# Side-chain replacements in a minibinder against a phage gp6-like head-tail connector protein

The starting design is a 79-residue minibinder that lays its first two helices against a phage gp6-like head-tail connector protein. Whether a change strengthens or weakens binding is a computed prediction, as is every structure here, and none has been checked by measurement.

Target: MIDRVKERIKKRLSDEEINDDVMDEINQIVTDRLCLRLGVSEDAFPTLFESIVVDACVKAWRKCYYEGVSSEGVGSLSNTFIDDVLAEYASEIDSWVNANESSKKRTVHFL

Starting binder: SRNPLVIFLDIFEEKGEYPDDKIESFIEYVKENPNISKDDLEMAKSIVESIIKKVKSPEARSLLEELKEILEKRIKELN

Folding the sequences together gives this model.
Amino acid sequence: MIDRVKERIKKRLSDEEINDDVMDEINQIVTDRLCLRLGVSEDAFPTLFESIVVDACVKAWRKCYYEGVSSEGVGSLSNTFIDDVLAEYASEIDSWVNANESSKKRTVHFL
Amino acid sequence: SRNPLVIFLDIFEEKGEYPDDKIESFIEYVKENPNISKDDLEMAKSIVESIIKKVKSPEARSLLEELKEILEKRIKELN
């Protein structure tokens, strides 16, 4: 998952100078925030959301670049910043949570 | 309730942008999830066919045709 997502991010940003350490940090922050929103561990990250990680990382990178955020500043990105980046994916996140919460809840309670 | 594949494809079609990596994620999801119902597979195929009519990129079209073929194979296996 991480290698596949990283390659796709680099392809979308192929015309840009990318700091790998900064992009790795952004990727981890976005993935961690999505895992929290989805209620899953990183090991159980759903494949359907890989493209959303790519989108969000590209948006976060460009936002940092245009705002002049240093590589040292990336580690301090706020939850508000990441939530703004993820805002357009609310429908996908909600649909996943609703589908999986119902299935997970039924399975646990009946078994 | 509707399988997330159908919901995500519906949103994808509505957005009107068809980058290769998003199509690849759908292909991977279908391959990794054997328990998608026949009804959901057929609805997903219908949406994919609609996107194929709109897509301009030959690379994206090729990936969408691959997705369509995978969905068709799964539907036939459930008959």
């Amino acid at each position: 998952m991480i290698d596949r997502v990283k390659e796709r991010i680099k392809k979308r940003l192929s015309d840009e100078e990318i700091n790998d350490d900064v992009m790795d940090e952004i990727n981890q922050i976005v993935t961690d925030r999505l895992c929290l929103r989805l209620g899953v561990s990183e090991d159980a990250f759903p494949t359907l959301f890989e493209s959303i990680v790519v989108d969000a990382c590209v948006k976060a990178w460009r936002k940092c670049y245009y705002e002049g955020v240093s590589s040292e500043g990336v580690g301090s990105l706020s939850n508000t910043f990441i939530d703004d980046v993820l805002a357009e994916y609310a429908s996908e996140i909600d649909s996943w949570v609703n589908a999986n919460e119902s299935s997970k809840k039924r399975t646990v309670h009946f078994l | 309730s509707r399988n997330p594949l159908v919901i995500f494809l519906d949103i994808f079609e509505e957005k009107g942008e068809y980058p290769d990596d998003k199509i690849e994620s759908f292909i991977e999801y279908v391959k990794e999830n054997p328990n998608i119902s026949k009804d959901d597979l057929e609805m997903a195929k219908s949406i994919v066919e609609s996107i194929i009519k709109k897509v301009k990129s030959p690379e994206a079209r090729s990936l969408l045709e691959e997705l369509k073929e995978i969905l068709e194979k799964r539907i036939k296996e459930l008959n």

On the binder's first helix, Pro4 rests against target Trp96, Phe8 against target Leu48, Phe49 and Glu92, and Ile11 against target Ser91 and Glu92. On its second helix, Asp21, Glu24 and Glu28 pair with target arginines, while Phe26 and Tyr29 lean on target Leu48.

Every replacement is in the binder, and each candidate is made from the best design so far, called the parent.

## Ile11→His + Lys22→Arg + Ser62→Gln

Is this candidate predicted to be a stronger or weaker binder than the parent? Stronger.

Where Ile11 only touched the target, His11 hydrogen-bonds to target Glu92 and the backbone of Glu88. Arg22 keeps lysine's salt bridge to target Asp55, though it lies near the like-charged Arg12. Position 62 makes no lasting contact. The new hydrogen bonds may help, but the binder also shifts and loses salt bridges elsewhere, so the cause is uncertain. This candidate becomes the parent.

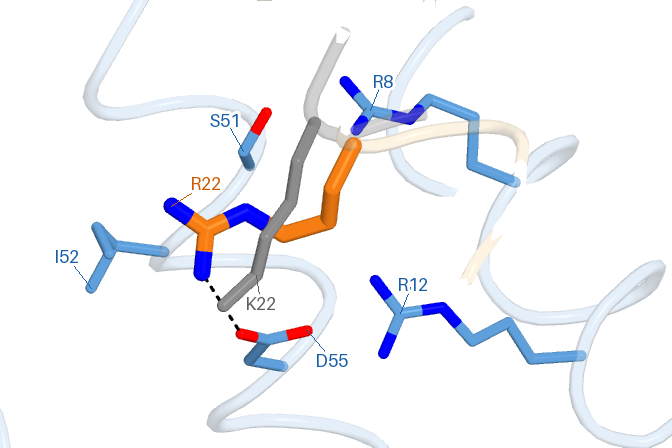
Lys22→Arg near target Arg12, Ser51 and Asp55, with the old side chain gray, the new one orange and target residues blue. Throughout, dashed lines are the polar contacts of just the one model drawn; the description keeps to bonds found in a majority of the models.

## Phe8→Leu + His11→Ile + Phe26→Tyr

Do these replacements raise, lower or preserve predicted binding? They lower it sharply.

The candidate has no reliable placement on the target, so its contacts cannot be read. It gives up the hydrogen bonds of His11 and alters both phenylalanines that meet target Leu48, but no replacement can be blamed individually. The parent stays.

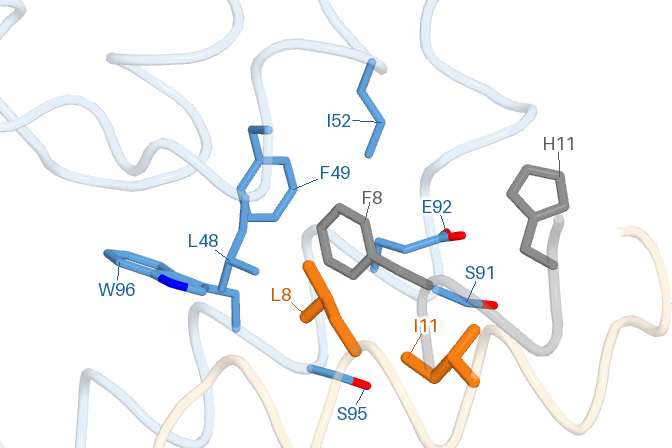
Phe8→Leu and His11→Ile with target Leu48, Phe49, Ser91 and Glu92.

## Phe8→Thr + Pro19→Ser + Glu28→Leu

Is this candidate expected to bind less well than the parent? Yes, far less well.

No dependable binding mode emerges. In the parent, Phe8 covers target Leu48, Phe49 and Ile52, loop residue Pro19 touches target Arg12, and Glu28 only grazes target Thr47. Threonine may be too small and polar for the hydrophobic patch under position 8. The candidate is dropped.

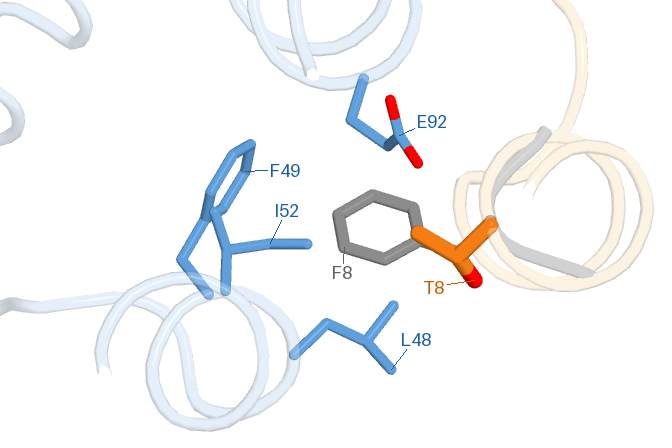
Phe8→Thr laid onto the parent's pose, beside target Leu48, Phe49, Ile52 and Glu92.

## Phe8→Asp + Arg22→Asn + Phe26→Tyr

How does this candidate compare with the parent in modelled binding? It binds much worse.

Asp8 loses phenylalanine's contact with target Phe49 and Ile52 and brings a negative charge close to target Glu92, a likely penalty. Asn22 trades a salt bridge for hydrogen bonds to target Arg8, Arg12 and Asp55. Tyr26 still meets target Leu48. The parent is kept.

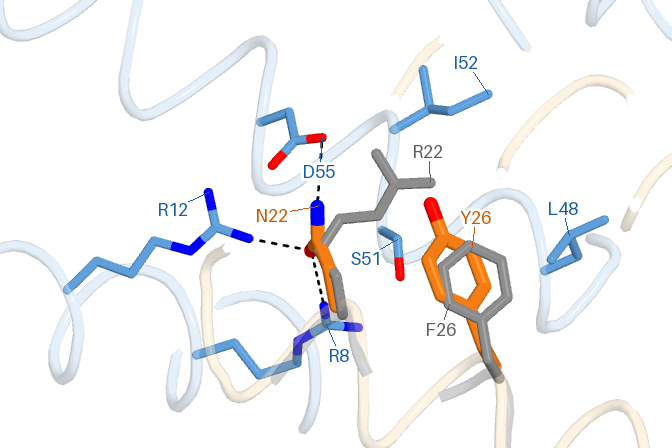
Arg22→Asn and Phe26→Tyr with target Arg8, Arg12, Leu48 and Asp55.

## Pro4→Glu + His11→Ile + Ser25→Asp

Is predicted binding diminished in this candidate? No, it is enhanced.

Ser25 hydrogen-bonded to target Arg8 and Ser51. Asp25 forms a salt bridge with that arginine, bonds to both the side chain and backbone of Ser51, and nestles against Leu48, despite the like charge of nearby target Glu50. Glu4 touches target Leu48 as well as Trp96, and Ile11 returns to target Ser91 and Glu92 without histidine's hydrogen bonds.

The binder shifts, letting Arg22 bond to the backbone of target Leu48 and Lys15 pair with target Glu92. Asp25 is a plausible source of the gain, though it is not isolated here. All three replacements carry forward.

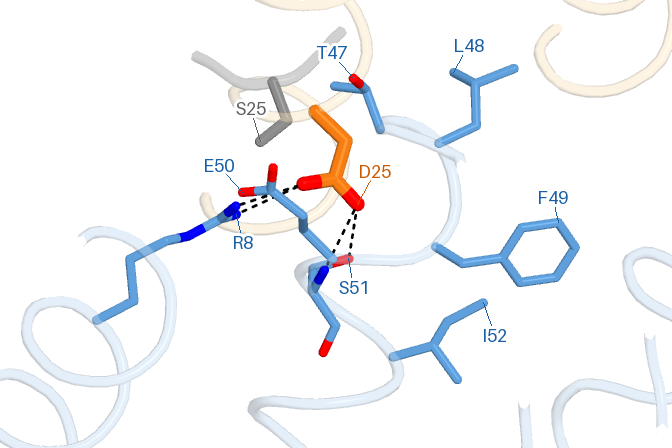
Ser25→Asp among target Arg8, Leu48, Glu50 and Ser51.

## Ile11→Met + Asp21→Asn + Phe26→Leu

Are these replacements likely to hurt the interaction? Yes, the predicted loss is large.

The model cannot place this candidate with confidence. Neutral Asn21 cannot keep the salt bridge to target Arg12, and the other replacements reshape the contacts with target Ser91, Glu92 and Leu48. Any of these could matter, and the parent stands.

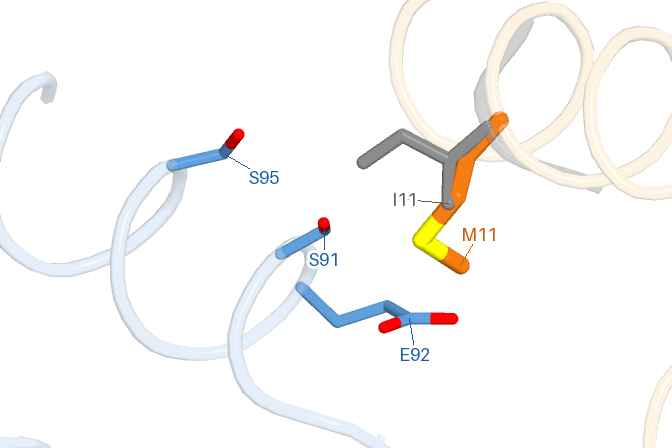
Ile11→Met laid onto the parent's pose, near target Ser91, Glu92 and Ser95.

## Phe8→Tyr + Asp21→Leu + Tyr29→His

Should this candidate be a stronger or weaker binder than the parent? Much weaker, by prediction.

Its position on the target is unresolved. Leu21 removes the charge facing target Arg12, while Tyr8 and His29 bring more polar side chains to target Leu48. Both changes could be costly. None is retained.

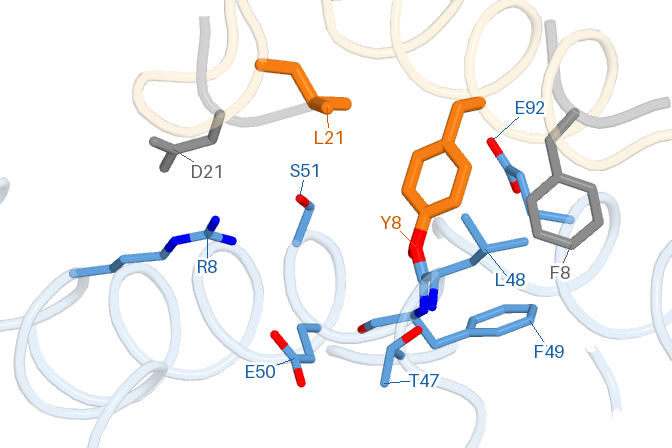
Phe8→Tyr and Asp21→Leu with target Arg8, Leu48, Phe49 and Glu92.

## Glu4→Leu + Arg22→Glu + Asp25→Pro

Consider this combination: does it raise, lower or preserve computed binding? It lowers it greatly.

No trustworthy complex results. Proline cannot reproduce the bonds from Asp25 to target Arg8 and Ser51, and it tends to disrupt helices. Glu22 reverses a charge beside that serine, and Leu4 changes the contact with target Trp96. Their effects cannot be separated, and the parent remains.

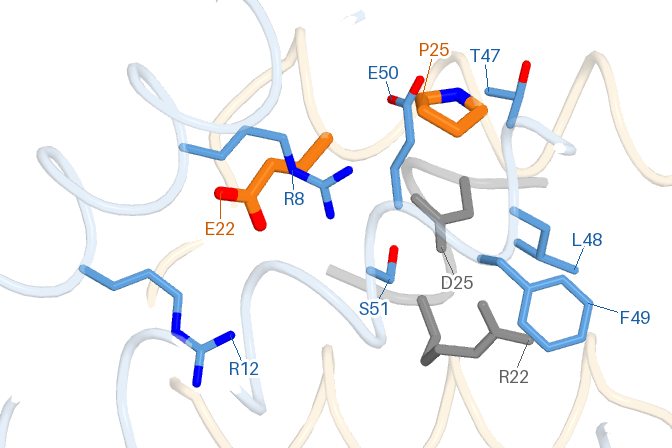
Asp25→Pro and Arg22→Glu near target Arg8, Leu48 and Ser51.

## Glu4→Lys + Arg22→Met + Tyr29→Met

Does this candidate bind less well than the parent in the model? Yes, by a wide margin.

It finds no convincing fit. Methionine lacks the hydrogen-bond donors that Arg22 can offer target Ser51 and the Leu48 backbone, which may contribute. Position 29 also loses its ring beside target Leu48, and position 4 reverses charge. The candidate is set aside.

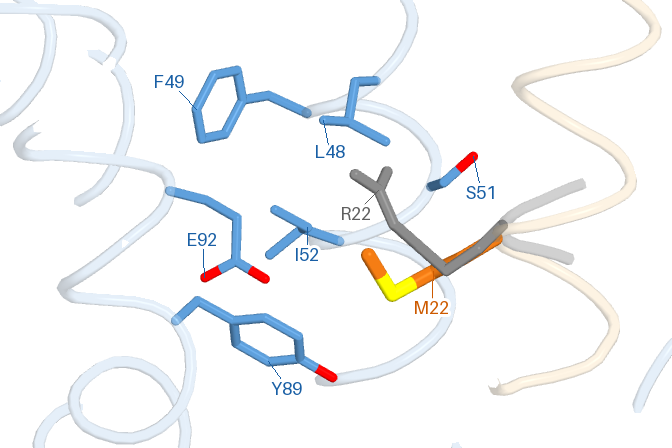
Arg22→Met beside target Leu48, Ser51 and Ile52.

## Arg22→Asn + Glu24→Arg + Asp25→Thr

After these replacements, how does predicted binding compare with the parent's? It is far worse.

Glu24 and Asp25 both paired with target Arg8. Now Arg24 makes no lasting contact, and Thr25 keeps only a hydrogen bond to target Ser51. The binder shifts and Asp21 loses target Arg12. Asn22 bonds to target Arg8, Arg12 and Asp55, but this apparently cannot offset the lost charge pairs. The parent is unchanged.

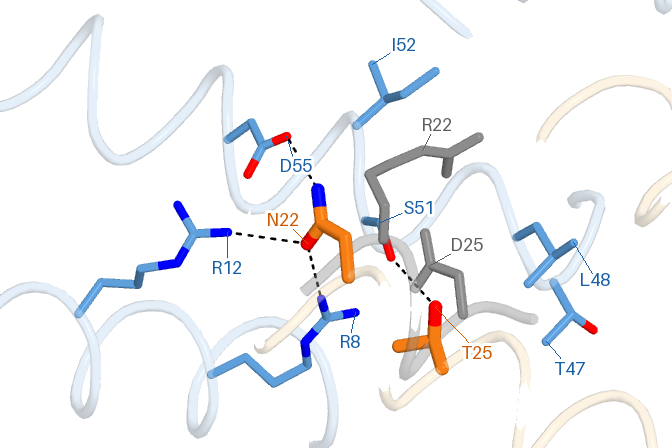
Asp25→Thr and Arg22→Asn with target Arg8, Arg12, Ser51 and Asp55.

## Asp25→Asn

Is modelled binding diminished by this replacement? Yes, greatly.

Asparagine has nearly the shape of aspartate but no charge. It still hydrogen-bonds to target Ser51, yet loses the salt bridge to target Arg8 and the bond to the Ser51 backbone. Binder Asp21 and Glu24 also release that arginine. This single change suggests that the carboxylate organizes the surrounding network, outweighing any repulsion from target Glu50. Asp25 stays.

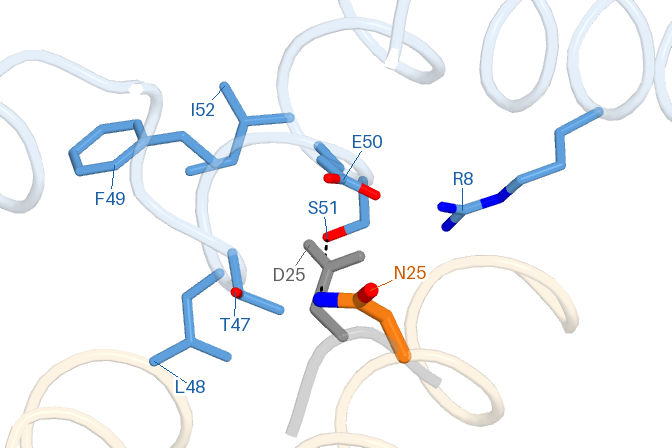
Asp25→Asn beside target Arg8, Glu50 and Ser51.

## Glu4→His

Is this replacement likely to hurt the interaction? No, it is predicted to help.

Glu4 touched target Leu48 and Trp96, whereas His4 touches only Trp96. The contacts alone do not explain the gain, although a largely neutral ring may suit tryptophan better than a carboxylate does. His4 joins the parent.

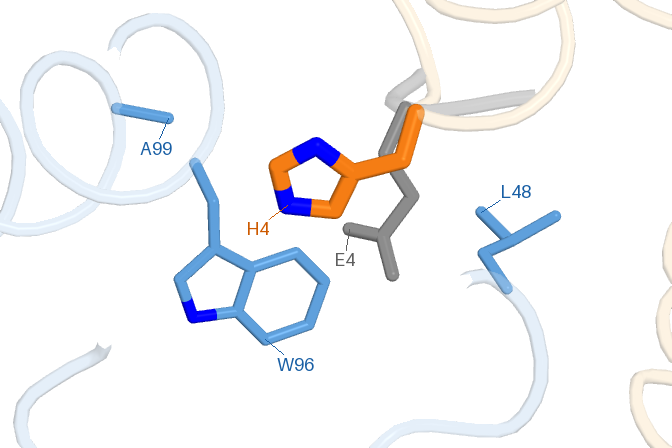
Glu4→His near target Leu48, Trp96 and Ala99.

## Lys15→Ile + Asp21→Asn + Phe26→Tyr

Is this candidate a stronger or weaker binder than the parent? It is predicted to be far weaker.

Lys15 paired with target Glu92 and bonded to the Glu88 backbone, but Ile15 has no stable contact. Asn21 swaps the salt bridge to target Arg12 for a hydrogen bond to target Asp55. Tyr26 preserves the contact with target Leu48, so the lost charge pairs are the likelier cause. The parent is retained.

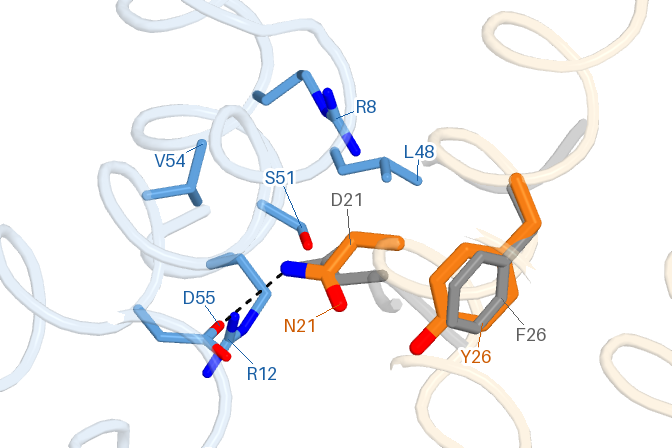
Asp21→Asn and Phe26→Tyr with target Arg8, Arg12, Leu48 and Asp55.

## Lys56→Asp

Does this replacement raise, lower or preserve expected binding? It preserves it.

Position 56 lies in a binder loop, and neither side chain engages the target. Binder Asp21 gains a salt bridge to target Arg8, with no clear predicted benefit. The parent keeps Lys56.

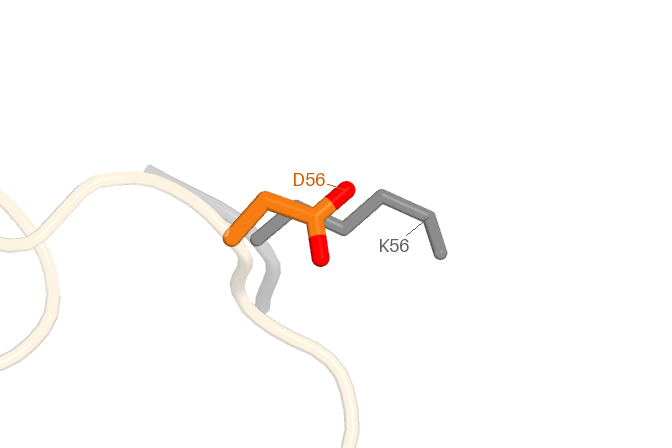
Lys56→Asp, with no target residue close enough to be drawn.

## Phe8→Leu + Phe26→Tyr + Glu28→Asn

Is this candidate predicted to bind less well than the parent? No, it binds better.

Leu8 meets target Leu48, Phe49 and Glu92 as phenylalanine did, and Tyr26 stays against target Leu48. Asn28 still touches target Arg4 but gives up the salt bridge. These contacts reveal no clear reason for the gain.

Leu8, Ile11 and Tyr26 fared badly together earlier, in a candidate lacking His4, Asp25 and Asn28, so their value seems to depend on the rest of the binder. This candidate becomes the parent.

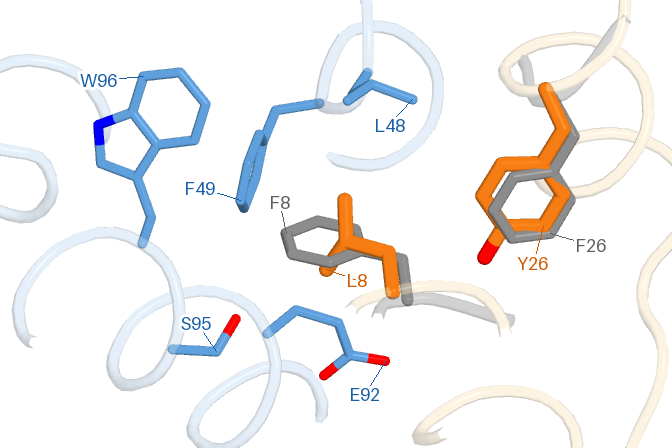
Phe8→Leu and Phe26→Tyr with target Leu48, Phe49, Glu92 and Trp96.

## Leu5→Lys + Asn28→His + Glu32→Leu

How does this candidate's computed binding compare with the parent's? It is much worse.

The complex cannot be modelled reliably. Leu32 removes the acid that paired with target Arg4, His28 alters a contact with the same arginine, and Lys5 puts a charge where leucine brushed target Leu48. The lost salt bridge is one possible cause. The candidate is discarded.

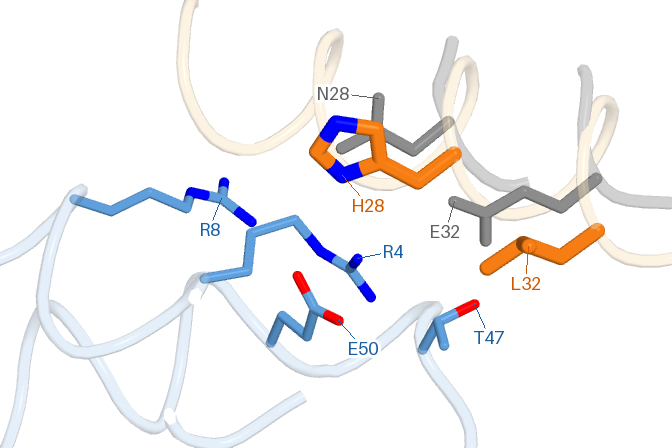
Asn28→His and Glu32→Leu near target Arg4, Arg8, Thr47 and Glu50.

## Asp25→Ser

Is predicted binding diminished by this replacement? Yes, severely.

Restoring the original serine leaves no credible docking position. Like asparagine, serine can hydrogen-bond but cannot form a salt bridge with target Arg8, which supports the inference that the charge matters. The parent keeps Asp25.

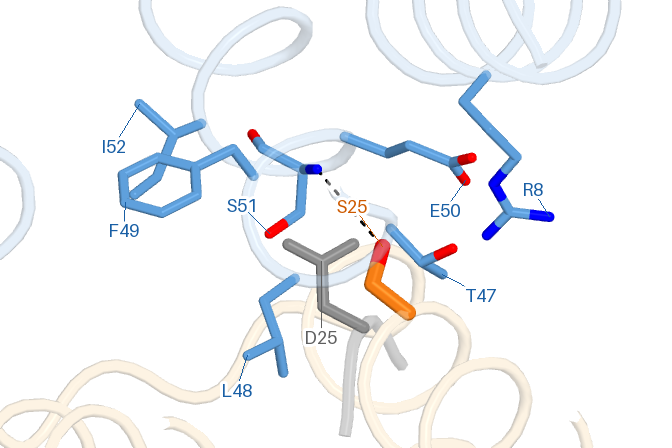
Asp25→Ser beside target Arg8, Leu48 and Ser51.

## The final design

The best design carries Pro4→His + Phe8→Leu + Lys22→Arg + Ser25→Asp + Phe26→Tyr + Glu28→Asn + Ser62→Gln. Its interface is modelled with confidence, and it is predicted to bind far better than the starting design.

Final binder: SRNHLVILLDIFEEKGEYPDDRIEDYINYVKENPNISKDDLEMAKSIVESIIKKVKSPEARQLLEELKEILEKRIKELN

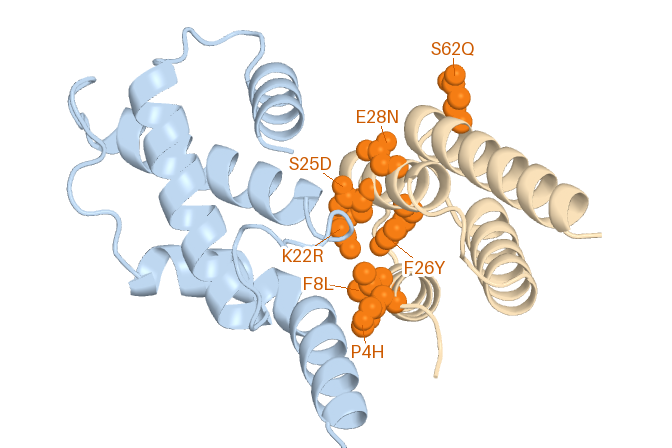
The final complex, with the target pale blue, the binder pale orange and side chains that differ from the start as orange spheres.

## What this target wants

The predictions most clearly favor aspartate at binder position 25, linking target Arg8 and Ser51. Around it, the best design uses Asp21 for target Arg12, Glu24 for target Arg8 and Lys11, and Glu32 for target Arg4. Binder Arg22 bonds to target Ser51 and the Leu48 backbone, while binder Lys15 pairs with target Glu92.

The favored designs also cover target Leu48 and Phe49, using leucine or phenylalanine at binder position 8 and aromatic rings at 26 and 29. Binder Ile11 rests against target Ser91 and Glu92, and histidine is preferred to glutamate at position 4, beside target Trp96.

Above all, the predictions argue against neutralizing position 25. They also discourage small polar or acidic residues at 8 and the removal of charges at 15, 21, 22, 24 and 32, although that evidence comes only from combined replacements.